Nanobody design against a Flavobacteriales PsbP C-terminal domain-containing protein

Target, the Flavobacteriales PsbP C-terminal domain-containing protein (possibly a single domain of it): MMKKIILAFALVSGSLFFAQKTGVYDSPNYSINVPKGWKSTNDSDIVNIFPTNEIGAITISEYHDLNLPKEEMKKFILALYKSQDSENKVKENKSKKGYTEYFYEYFDEKEKLFWVTKAFQKEKALYLVTINCGQKFWNGNYMTLFNETFNSFKIKK

Starting nanobody, numbered sequentially along the chain: EVQLVESGGGLVQPGGSLRLSCAASGRTSSIGPMAWFRQAPGQEREFVAGINRDGSLILYADSVRGRFTNSRDNSKNTLYLQMNSLRAEDTAVYYCAATDSDNVIGILKAHGYDYWGQGTLVTVSS

Backbone model:
């Protein structure tokens, strides 16, 4: 069995599922839009949303019954990528809706992948929402769709 | 091919301290994240503390932060949990867990771990 959750991009490229579903991925605790022609999957508590040509994905990880202080959260985000950056490279902001947002960009030199991570924490729930996309496509039209999809993420109450 | 054995559990009064150890044996050079989970009677198994391979990431459940200290000694392949200011609600069987992955995405979740010890009982009672 493949144990590599961080290989969400590899799951996307190894799995050819051409279900033409559009609309909203609607879970009990959050929603996120799914662009026309994109797919969504749920594998071991990891949700992937991706175009059919599999050039990248949005990945959502959900954690409950935890409330990490900012230092633990920043170290967790850096450790996801084995990053050598200092903690101040993980930006934080407290929304007026009462939750904390964390933001981090990372470039995987080996795989030539750009990653954008946004973490949302409200009370005892944590959501990691990431974009990964091949370097070749980072400044193209697909990034507009990735960003729009990414920004449609909403925590339900 | 990795075996984990917990020790150090026992009966202690509220406010007391215990130190748990988890000795790893077998193919220990492949071990990445390690964690403590606990399970009280009638409850789901819950995350207590986790630590990545080099100790640069240490995470705690909110209920134990400030009271428990998680550490590891890779030269002895041993994970430690120092538990101070113990409360009745800390009564549980404590399990050591490990995985041979070097990523941390699953460090907070029980299904992120491949190897488990048999547990050691901690009872906090007057």
């Amino acid at each position: 069995m493949m144990k590599k959750i961080i290989l969400a991009f590899a799951l996307v490229s190894g799995s050819l599922f051409f279900a033409q579903k559009t609309g909203v991925y609607d879970s009990p605790n959050y929603s996120i839009n799914v662009p026309k022609g994109w797919k969504s999957t749920n594998d071991s508590d990891i949700v992937n949303i991706f175009p059919t040509n599999e050039i990248g994905a949005i990945t959502i990880s959900e954690y409950h019954d935890l409330n990490l202080p900012k230092e633990e959260m920043k170290k967790f985000i850096l450790a996801l990528y084995k990053s050598q950056d200092s903690e101040n490279k993980v930006k934080e902001n407290k929304s007026k809706k009462g939750y904390t947002e964390y933001f981090y960009e990372y470039f995987d030199e080996k795989e030539k992948l750009f990653w954008v991570t946004k973490a949302f924490q409200k009370e005892k729930a944590l959501y990691l929402v990431t974009i990964n996309c091949g370097q070749k496509f980072w400044n193209g039209n697909y990034m507009t769709l990735f960003n729009e999809t990414f920004n449609s993420f909403k925590i339900k109450k | 091919e990795v075996q984990l054995v917990e020790s150090g559990g026992g009966l202690v009064q509220p406010g007391g301290s215990l130190r748990l150890s988890c000795a790893a044996s077998g193919r220990t050079s492949s071990i990445g994240p390690m964690a403590w989970f606990r399970q009280a009677p009638g409850q789901e198994r819950e995350f207590v503390a986790g630590i990545n391979r080099d100790g640069s990431l240490i995470l705690y459940a909110d209920s134990v932060r400030g009271r428990f200290t998680n550490s590891r000694d890779n030269s002895k392949n041993t994970l430690y949990l120092q538990m101070n200011s113990l409360r009745a609600e800390d009564t549980a069987v404590y399990y050591c867990a490990a995985t041979d992955s070097d990523n941390v995405i699953g460090i907070l979740k029980a299904h992120g771990y491949d190897y488990w010890g048999q547990g050691t009982l901690v009872t906090v009672s007057s």

No binding was measured, and every structure and outcome here is a computed prediction.

Trial 1 put L57N/T99D/K109R/D114E on the binder, and predicted affinity fell sharply from that of the starting design. Leu57 in CDR2 had rested against target Lys75 and Phe76. Lys109 in CDR3 had lain against target Tyr63 and hydrogen-bonded to the Glu62 backbone, while binder Thr99 and Asp114 had no lasting contacts. The variant could not be placed reliably. Polar asparagine may have suited the aromatic Phe76 poorly, but no change was tested alone.

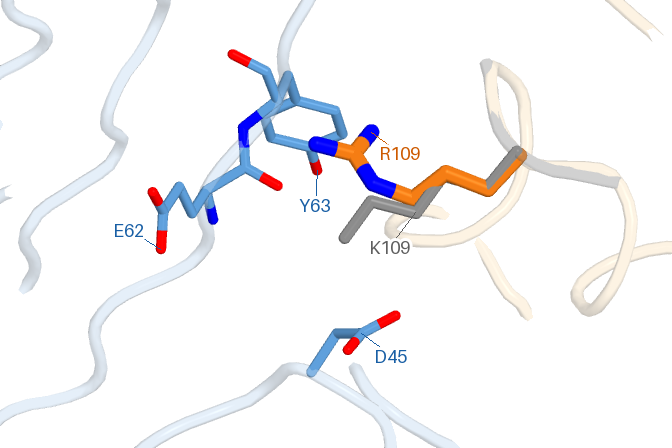
K109R laid onto the earlier pose near target Asp45, Glu62 and Tyr63, with the old side chain gray, the new one orange and target residues blue. Here and below, any dashes link polar atoms that lie close in one sampled model; the text counts only contacts that most of the models share.

Trial 2 tested D102P/K109N, and the computed verdict was a badly impaired binder. Asp102 in CDR3 had formed a salt bridge with target Lys82, which proline cannot do. At binder position 109, asparagine may have been too short to reach the target's Glu62 backbone. No dependable binding mode emerged to check either idea.

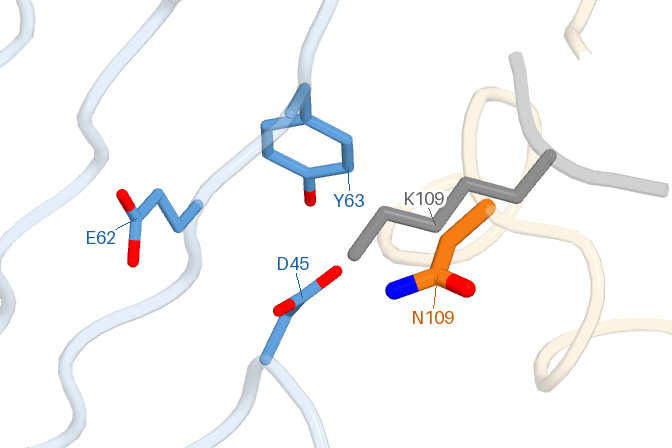
K109N with target Asp45, Glu62 and Tyr63.

In trial 3, N52A/L108Y was predicted to make the binder much looser than the starting design. Asn52 in CDR2 had not engaged the target consistently, whereas Leu108 in CDR3 had sat against a hydrophobic patch of target Tyr63, Leu66 and Phe76. The variant's placement was uncertain. Burying a tyrosine hydroxyl there could have been costly, or losing Asn52 could have disturbed the binder's own loop.

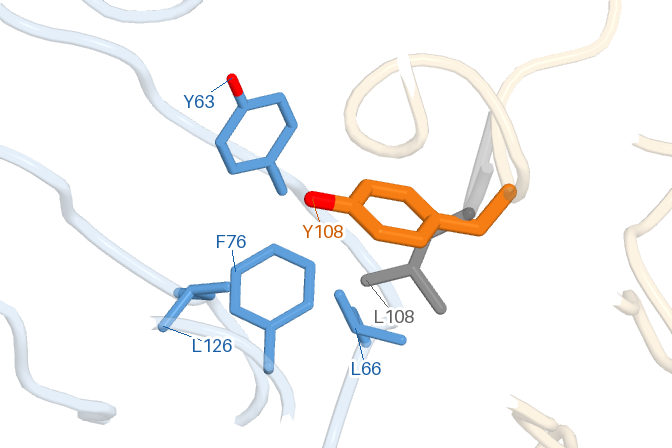
L108Y with target Tyr63, Leu66, Phe76 and Leu126.

With N52Y/L57R/S101K/N103M present in trial 4, the binder's predicted hold loosened greatly. Of the replaced residues, only Leu57 had made steady contacts, with target Lys75 and Phe76. Arginine would bring a positive charge close to that lysine, a possible source of repulsion, though the modelled complex was too uncertain to show it.

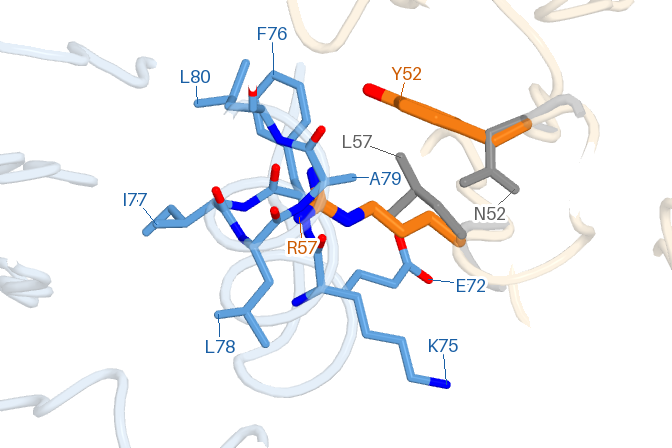
L57R and N52Y laid onto the earlier pose, near target Glu72, Lys75, Phe76 and Ala79.

The S56E/I105L variant of trial 5 was predicted to bind more strongly than the starting design. In CDR3, Leu105 kept isoleucine's contact with target Leu80 and its main-chain hydrogen bond to Tyr63, and also reached Ile46. Leucine branches farther from the backbone, which may have fitted this hydrophobic site between helix and strands better. Glu56 in CDR2 only grazed target Lys75, as serine had, and framework Phe47 lost contact with target Leu66. Both changes were carried forward as the best design so far.

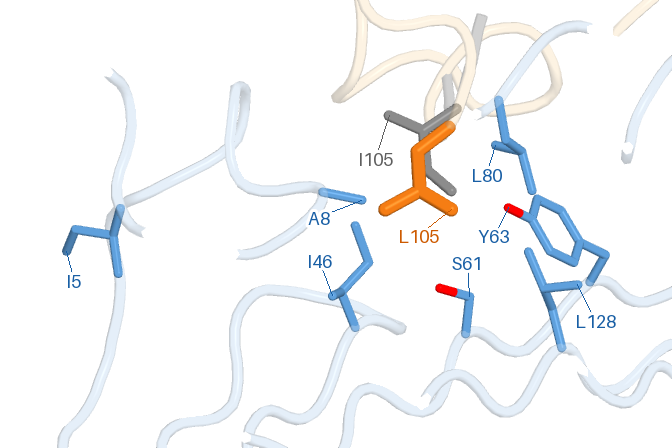
I105L with target Ile46, Ser61, Tyr63, Leu80 and Leu128.

In trial 6, D102S/L105F lowered predicted affinity steeply relative to the best design so far. Serine removed the charge that had paired with target Lys82, and phenylalanine put a rigid ring where leucine had met target Ile46 and Leu80. Either could have mattered, and no trustworthy complex was obtained.

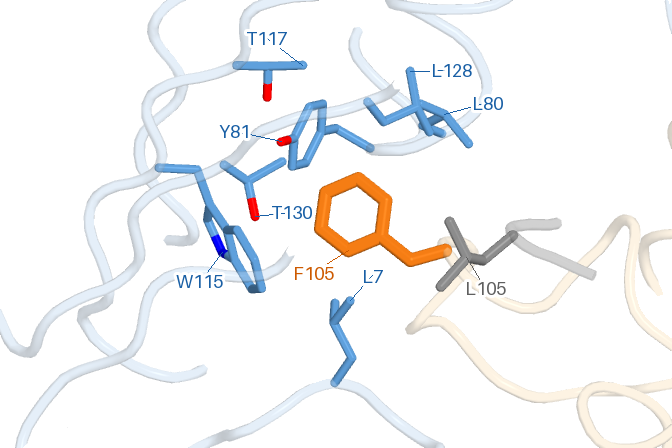
L105F with target Leu80, Tyr81, Trp115 and Leu128.

Trial 7 introduced N103S/I107L into CDR3, and computed affinity decreased. Ile107 had leaned on target Phe76, but leucine did not keep that contact, suggesting that side-chain shape mattered as well as hydrophobicity. Binder position 103 had no persistent partner before or after. Elsewhere, binder Leu59 lost target Leu68 and binder Asp62 lost target Asn67, while binder Phe47 regained target Leu66.

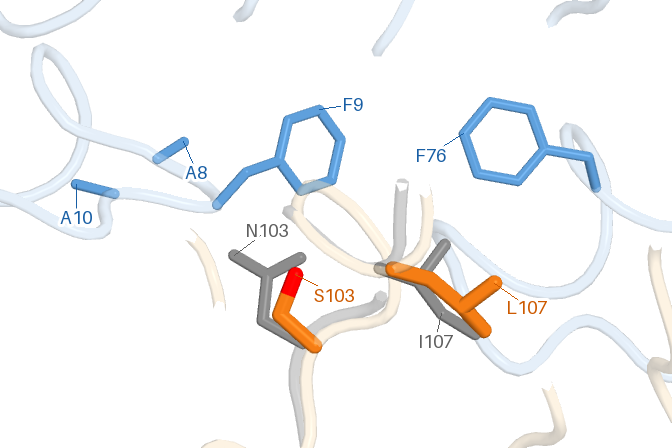
N103S and I107L with target Ala8, Phe9, Ala10 and Phe76.

Trial 8 examined S101F/G106F/K109F/G112I, and the predicted verdict was a severely impaired binder with no well-defined placement. Lys109 had hydrogen-bonded to the backbones of target Asp45 and Glu62, which a phenylalanine side chain cannot do. The other replaced residues had lacked regular contacts, but exchanging glycines for bulky residues may have distorted CDR3.

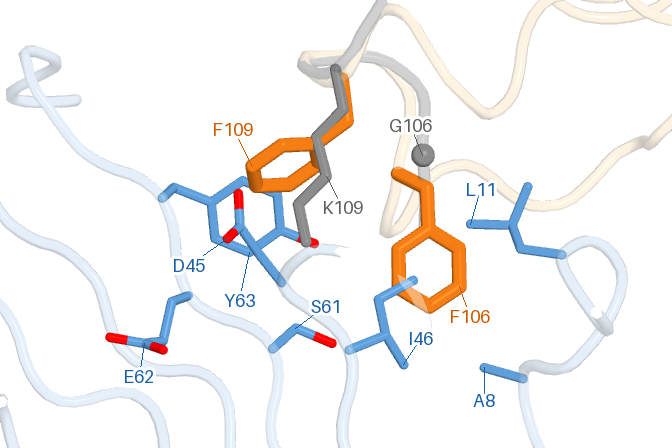
K109F and G106F laid onto the earlier pose, near target Asp45, Ile46, Glu62 and Tyr63.

In trial 9, L57Y/V104F/L105Y/L108Y was expected to make the binder far looser than the best design so far. The replaced aliphatic residues had together covered target Lys75, Phe76, Ala79 and Leu80 on the helix, along with Ile46, Tyr63 and Leu66. Val104 in CDR3 had itself touched target Phe76, Ala79 and Leu80. So many rings at once may have overfilled the interface, and the variant found no convincing position on the target.

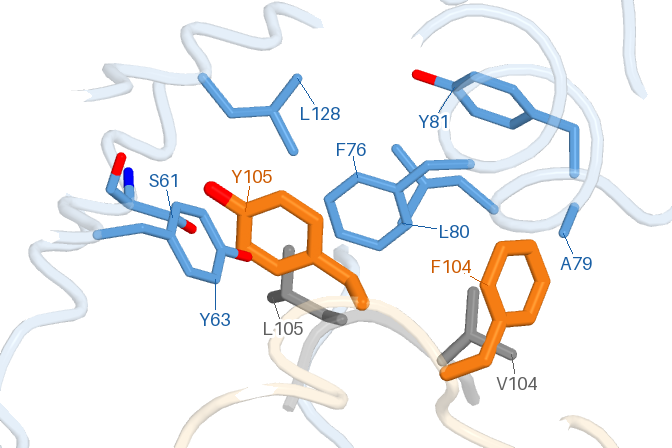
L105Y and V104F laid onto the earlier pose, near target Tyr63, Phe76, Ala79 and Leu80.

With I58P/L105V in trial 10, the predicted hold loosened markedly and the binding mode became unclear. Ile58 in CDR2 had only brushed target Glu72, but proline could have bent the backbone between binder Leu57 and Leu59, both of which met target Phe76. Valine at binder position 105 was probably too short to span target Ile46 and Leu80.

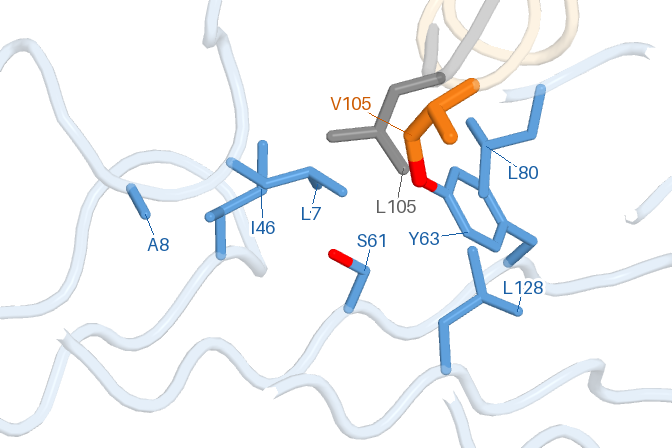
L105V with target Ile46, Tyr63, Leu80 and Leu128.

The L105A/G112Y variant of trial 11 was predicted to bind less strongly. Ala105 preserved the main-chain hydrogen bond to target Tyr63 but lost Ile46 and Leu80, and binder Ile107 came away from target Phe76. Tyr112 in CDR3, like the glycine before it, found no steady partner. The lost hydrophobic packing seemed the likeliest cause.

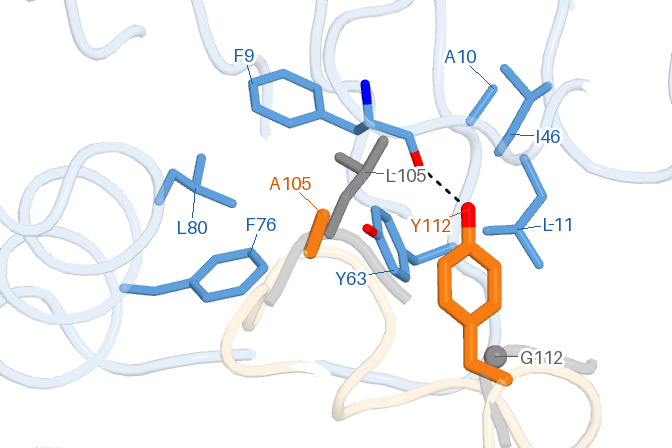
L105A and G112Y with target Phe9, Ile46, Tyr63, Phe76 and Leu80.

In trial 12, I58T/N103S lowered computed affinity by a wide margin. Thr58 skimmed target Glu72 much as isoleucine had, and binder Ser103 remained without a stable contact. The contacts did not explain this result.

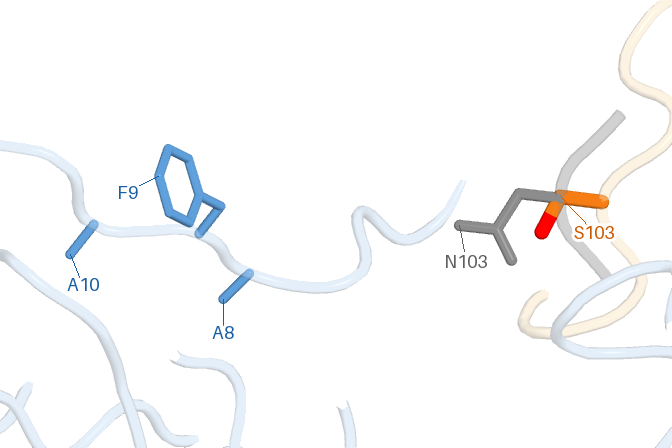
N103S with target Ala8, Phe9 and Ala10.

Trial 13 put N103S/L105F on the binder, and predicted affinity dropped far below that of the best design so far. Phe105 retained target Ile46, Leu80 and the hydrogen bond to Tyr63, and added Phe9, while binder Ser103 again had no firm partner. Added contact was therefore no guarantee of a better result. The ring may have fitted awkwardly, but N103S had accompanied a predicted decline each time it appeared, so the blame could not be assigned.

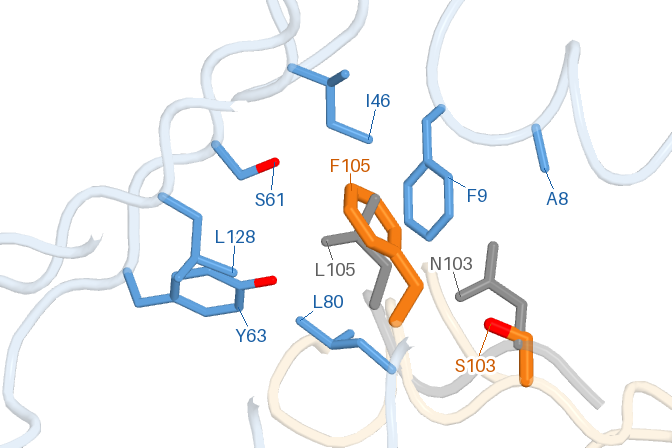
L105F and N103S with target Phe9, Ile46, Tyr63 and Leu80.

Trial 14 tested E56Q/L57I/L59R/S101T, and the computed verdict was a greatly impaired binder that could not be positioned with confidence. In CDR2, Leu59 had lain against target Leu68, Glu72 and Phe76, and Leu57 against target Lys75, Phe76 and Ala79. Arginine might have paired with Glu72, but would also have brought charge onto a largely hydrophobic surface. Binder positions 56 and 101 had contributed little direct contact.

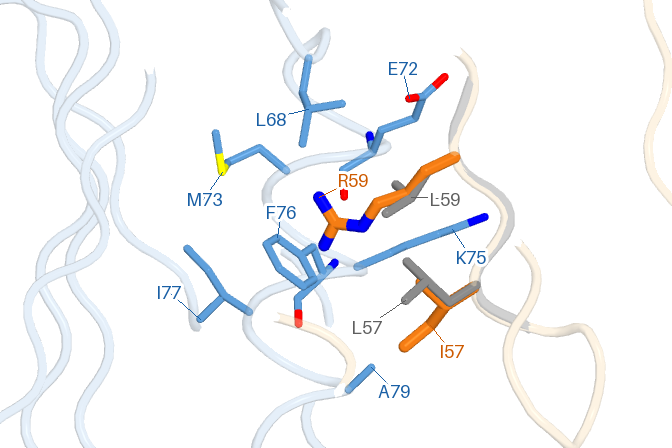
L57I and L59R laid onto the earlier pose, near target Leu68, Glu72, Lys75, Phe76 and Ala79.

In trial 15, L59Y/N103D was predicted to make the binder much looser, again without a reliable placement. Tyrosine may have been too large or polar for the space that binder Leu59 had occupied beside target Leu68, Glu72 and Phe76. The other change added a charge to CDR3 at a position with no established partner, and the effects could not be separated.

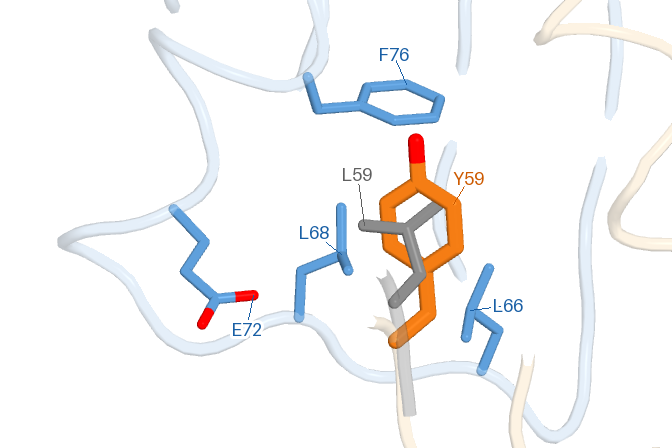
L59Y with target Leu66, Leu68, Glu72 and Phe76.

With H111S/G112K in trial 16, the predicted hold tightened. In CDR3, His111 had simply rested against target Ser44, whereas Ser111 hydrogen-bonded to it. Lys112 formed a salt bridge with target Asp43, which neither glycine nor tyrosine had engaged. Binder Lys109 gained packing and a hydrogen bond at target Ser44, and binder Asp62 reached target Leu66, although binder Leu108 lost target Phe76. A hydroxyl and a positive charge appeared to suit this polar, acidic edge of the target. Both changes joined S56E/I105L in the best design so far.

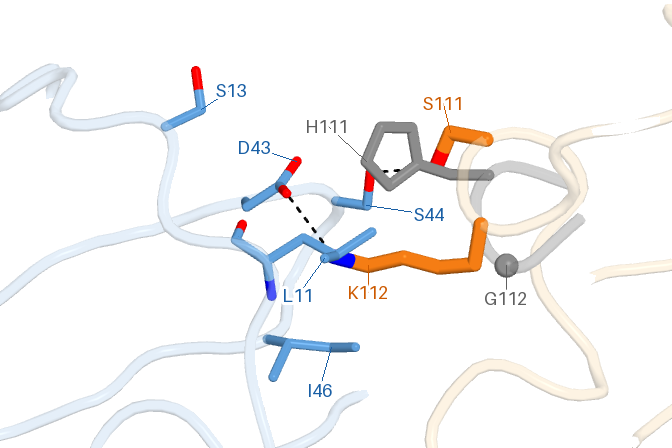
H111S and G112K with target Asp43, Ser44 and Ile46.

The I58V/V104L/L108F/S111T variant of trial 17 was expected to bind more strongly than the best design so far. Phe108 kept target Tyr63 and Leu66, recovered Phe76 and added Leu68. Its ring seemed to fill this patch without the hydroxyl of tyrosine, although tyrosine had only been tried alongside other changes. Binder Leu104 held target Ala79 and Leu80 but gave up Phe76. Binder Thr111 kept the hydrogen bond to target Ser44, and binder Val58 stayed marginal at target Glu72. Binder Leu59 lost target Leu68, and binder Asp62 lost its contact with target Leu66 and its hydrogen bond to the Asn67 backbone. All the changes were kept, though none could be credited alone.

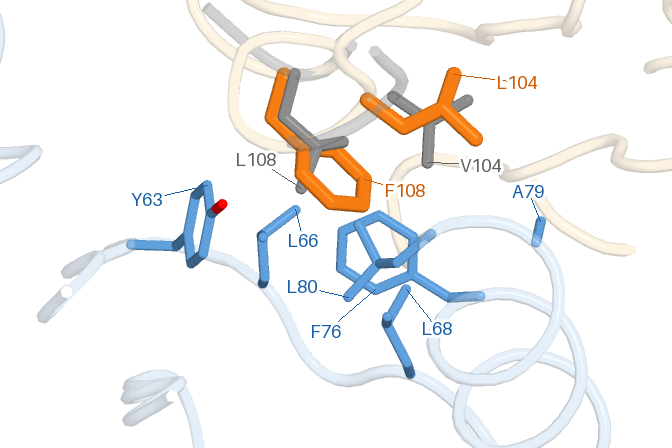
L108F and V104L with target Tyr63, Leu66, Leu68, Phe76, Ala79 and Leu80.

The best design overall carried S56E/I58V/V104L/I105L/L108F/H111T/G112K. It was predicted to bind far better than the starting design, with a confidently modelled interface.

Final nanobody: EVQLVESGGGLVQPGGSLRLSCAASGRTSSIGPMAWFRQAPGQEREFVAGINRDGELVLYADSVRGRFTNSRDNSKNTLYLQMNSLRAEDTAVYYCAATDSDNLLGIFKATKYDYWGQGTLVTVSS

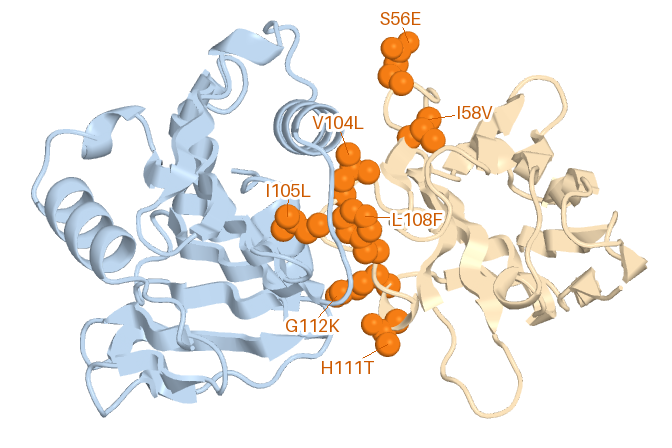
The final complex, with the target pale blue, the binder pale orange and side chains that differ from the start as orange spheres.

The predictions favored a closely fitted hydrophobic center. On the binder, this meant leucines at 57 and 59 and isoleucine at 107 against target Phe76, and leucine or valine at 104 against target Ala79 and Leu80. They also favored leucine at 105 between target Ile46 and Leu80, with its backbone bonded to Tyr63, and phenylalanine at 108 across target Tyr63, Leu66, Leu68 and Phe76.

Around that center, they favored complementary polar groups: binder Asp102 for target Lys82, binder Lys109 for the target's Ser44 and Glu62 backbones, a small hydroxyl side chain at binder 111 for target Ser44, and binder Lys112 for target Asp43. In the framework, Tyr60 and Arg65 anchored target Glu72, the first through its backbone and the second through a salt bridge.

The predictions disfavored variants with polar, charged or aromatic replacements at binder 57 or 59, smaller or aromatic residues at 105, leucine at 107 or tyrosine at 108. The same held for replacing binder Asp102, Lys109 or Asn103, the last of which touched target Ile6 in the final model. Since every trial combined changes, these preferences remained inferences about individual positions.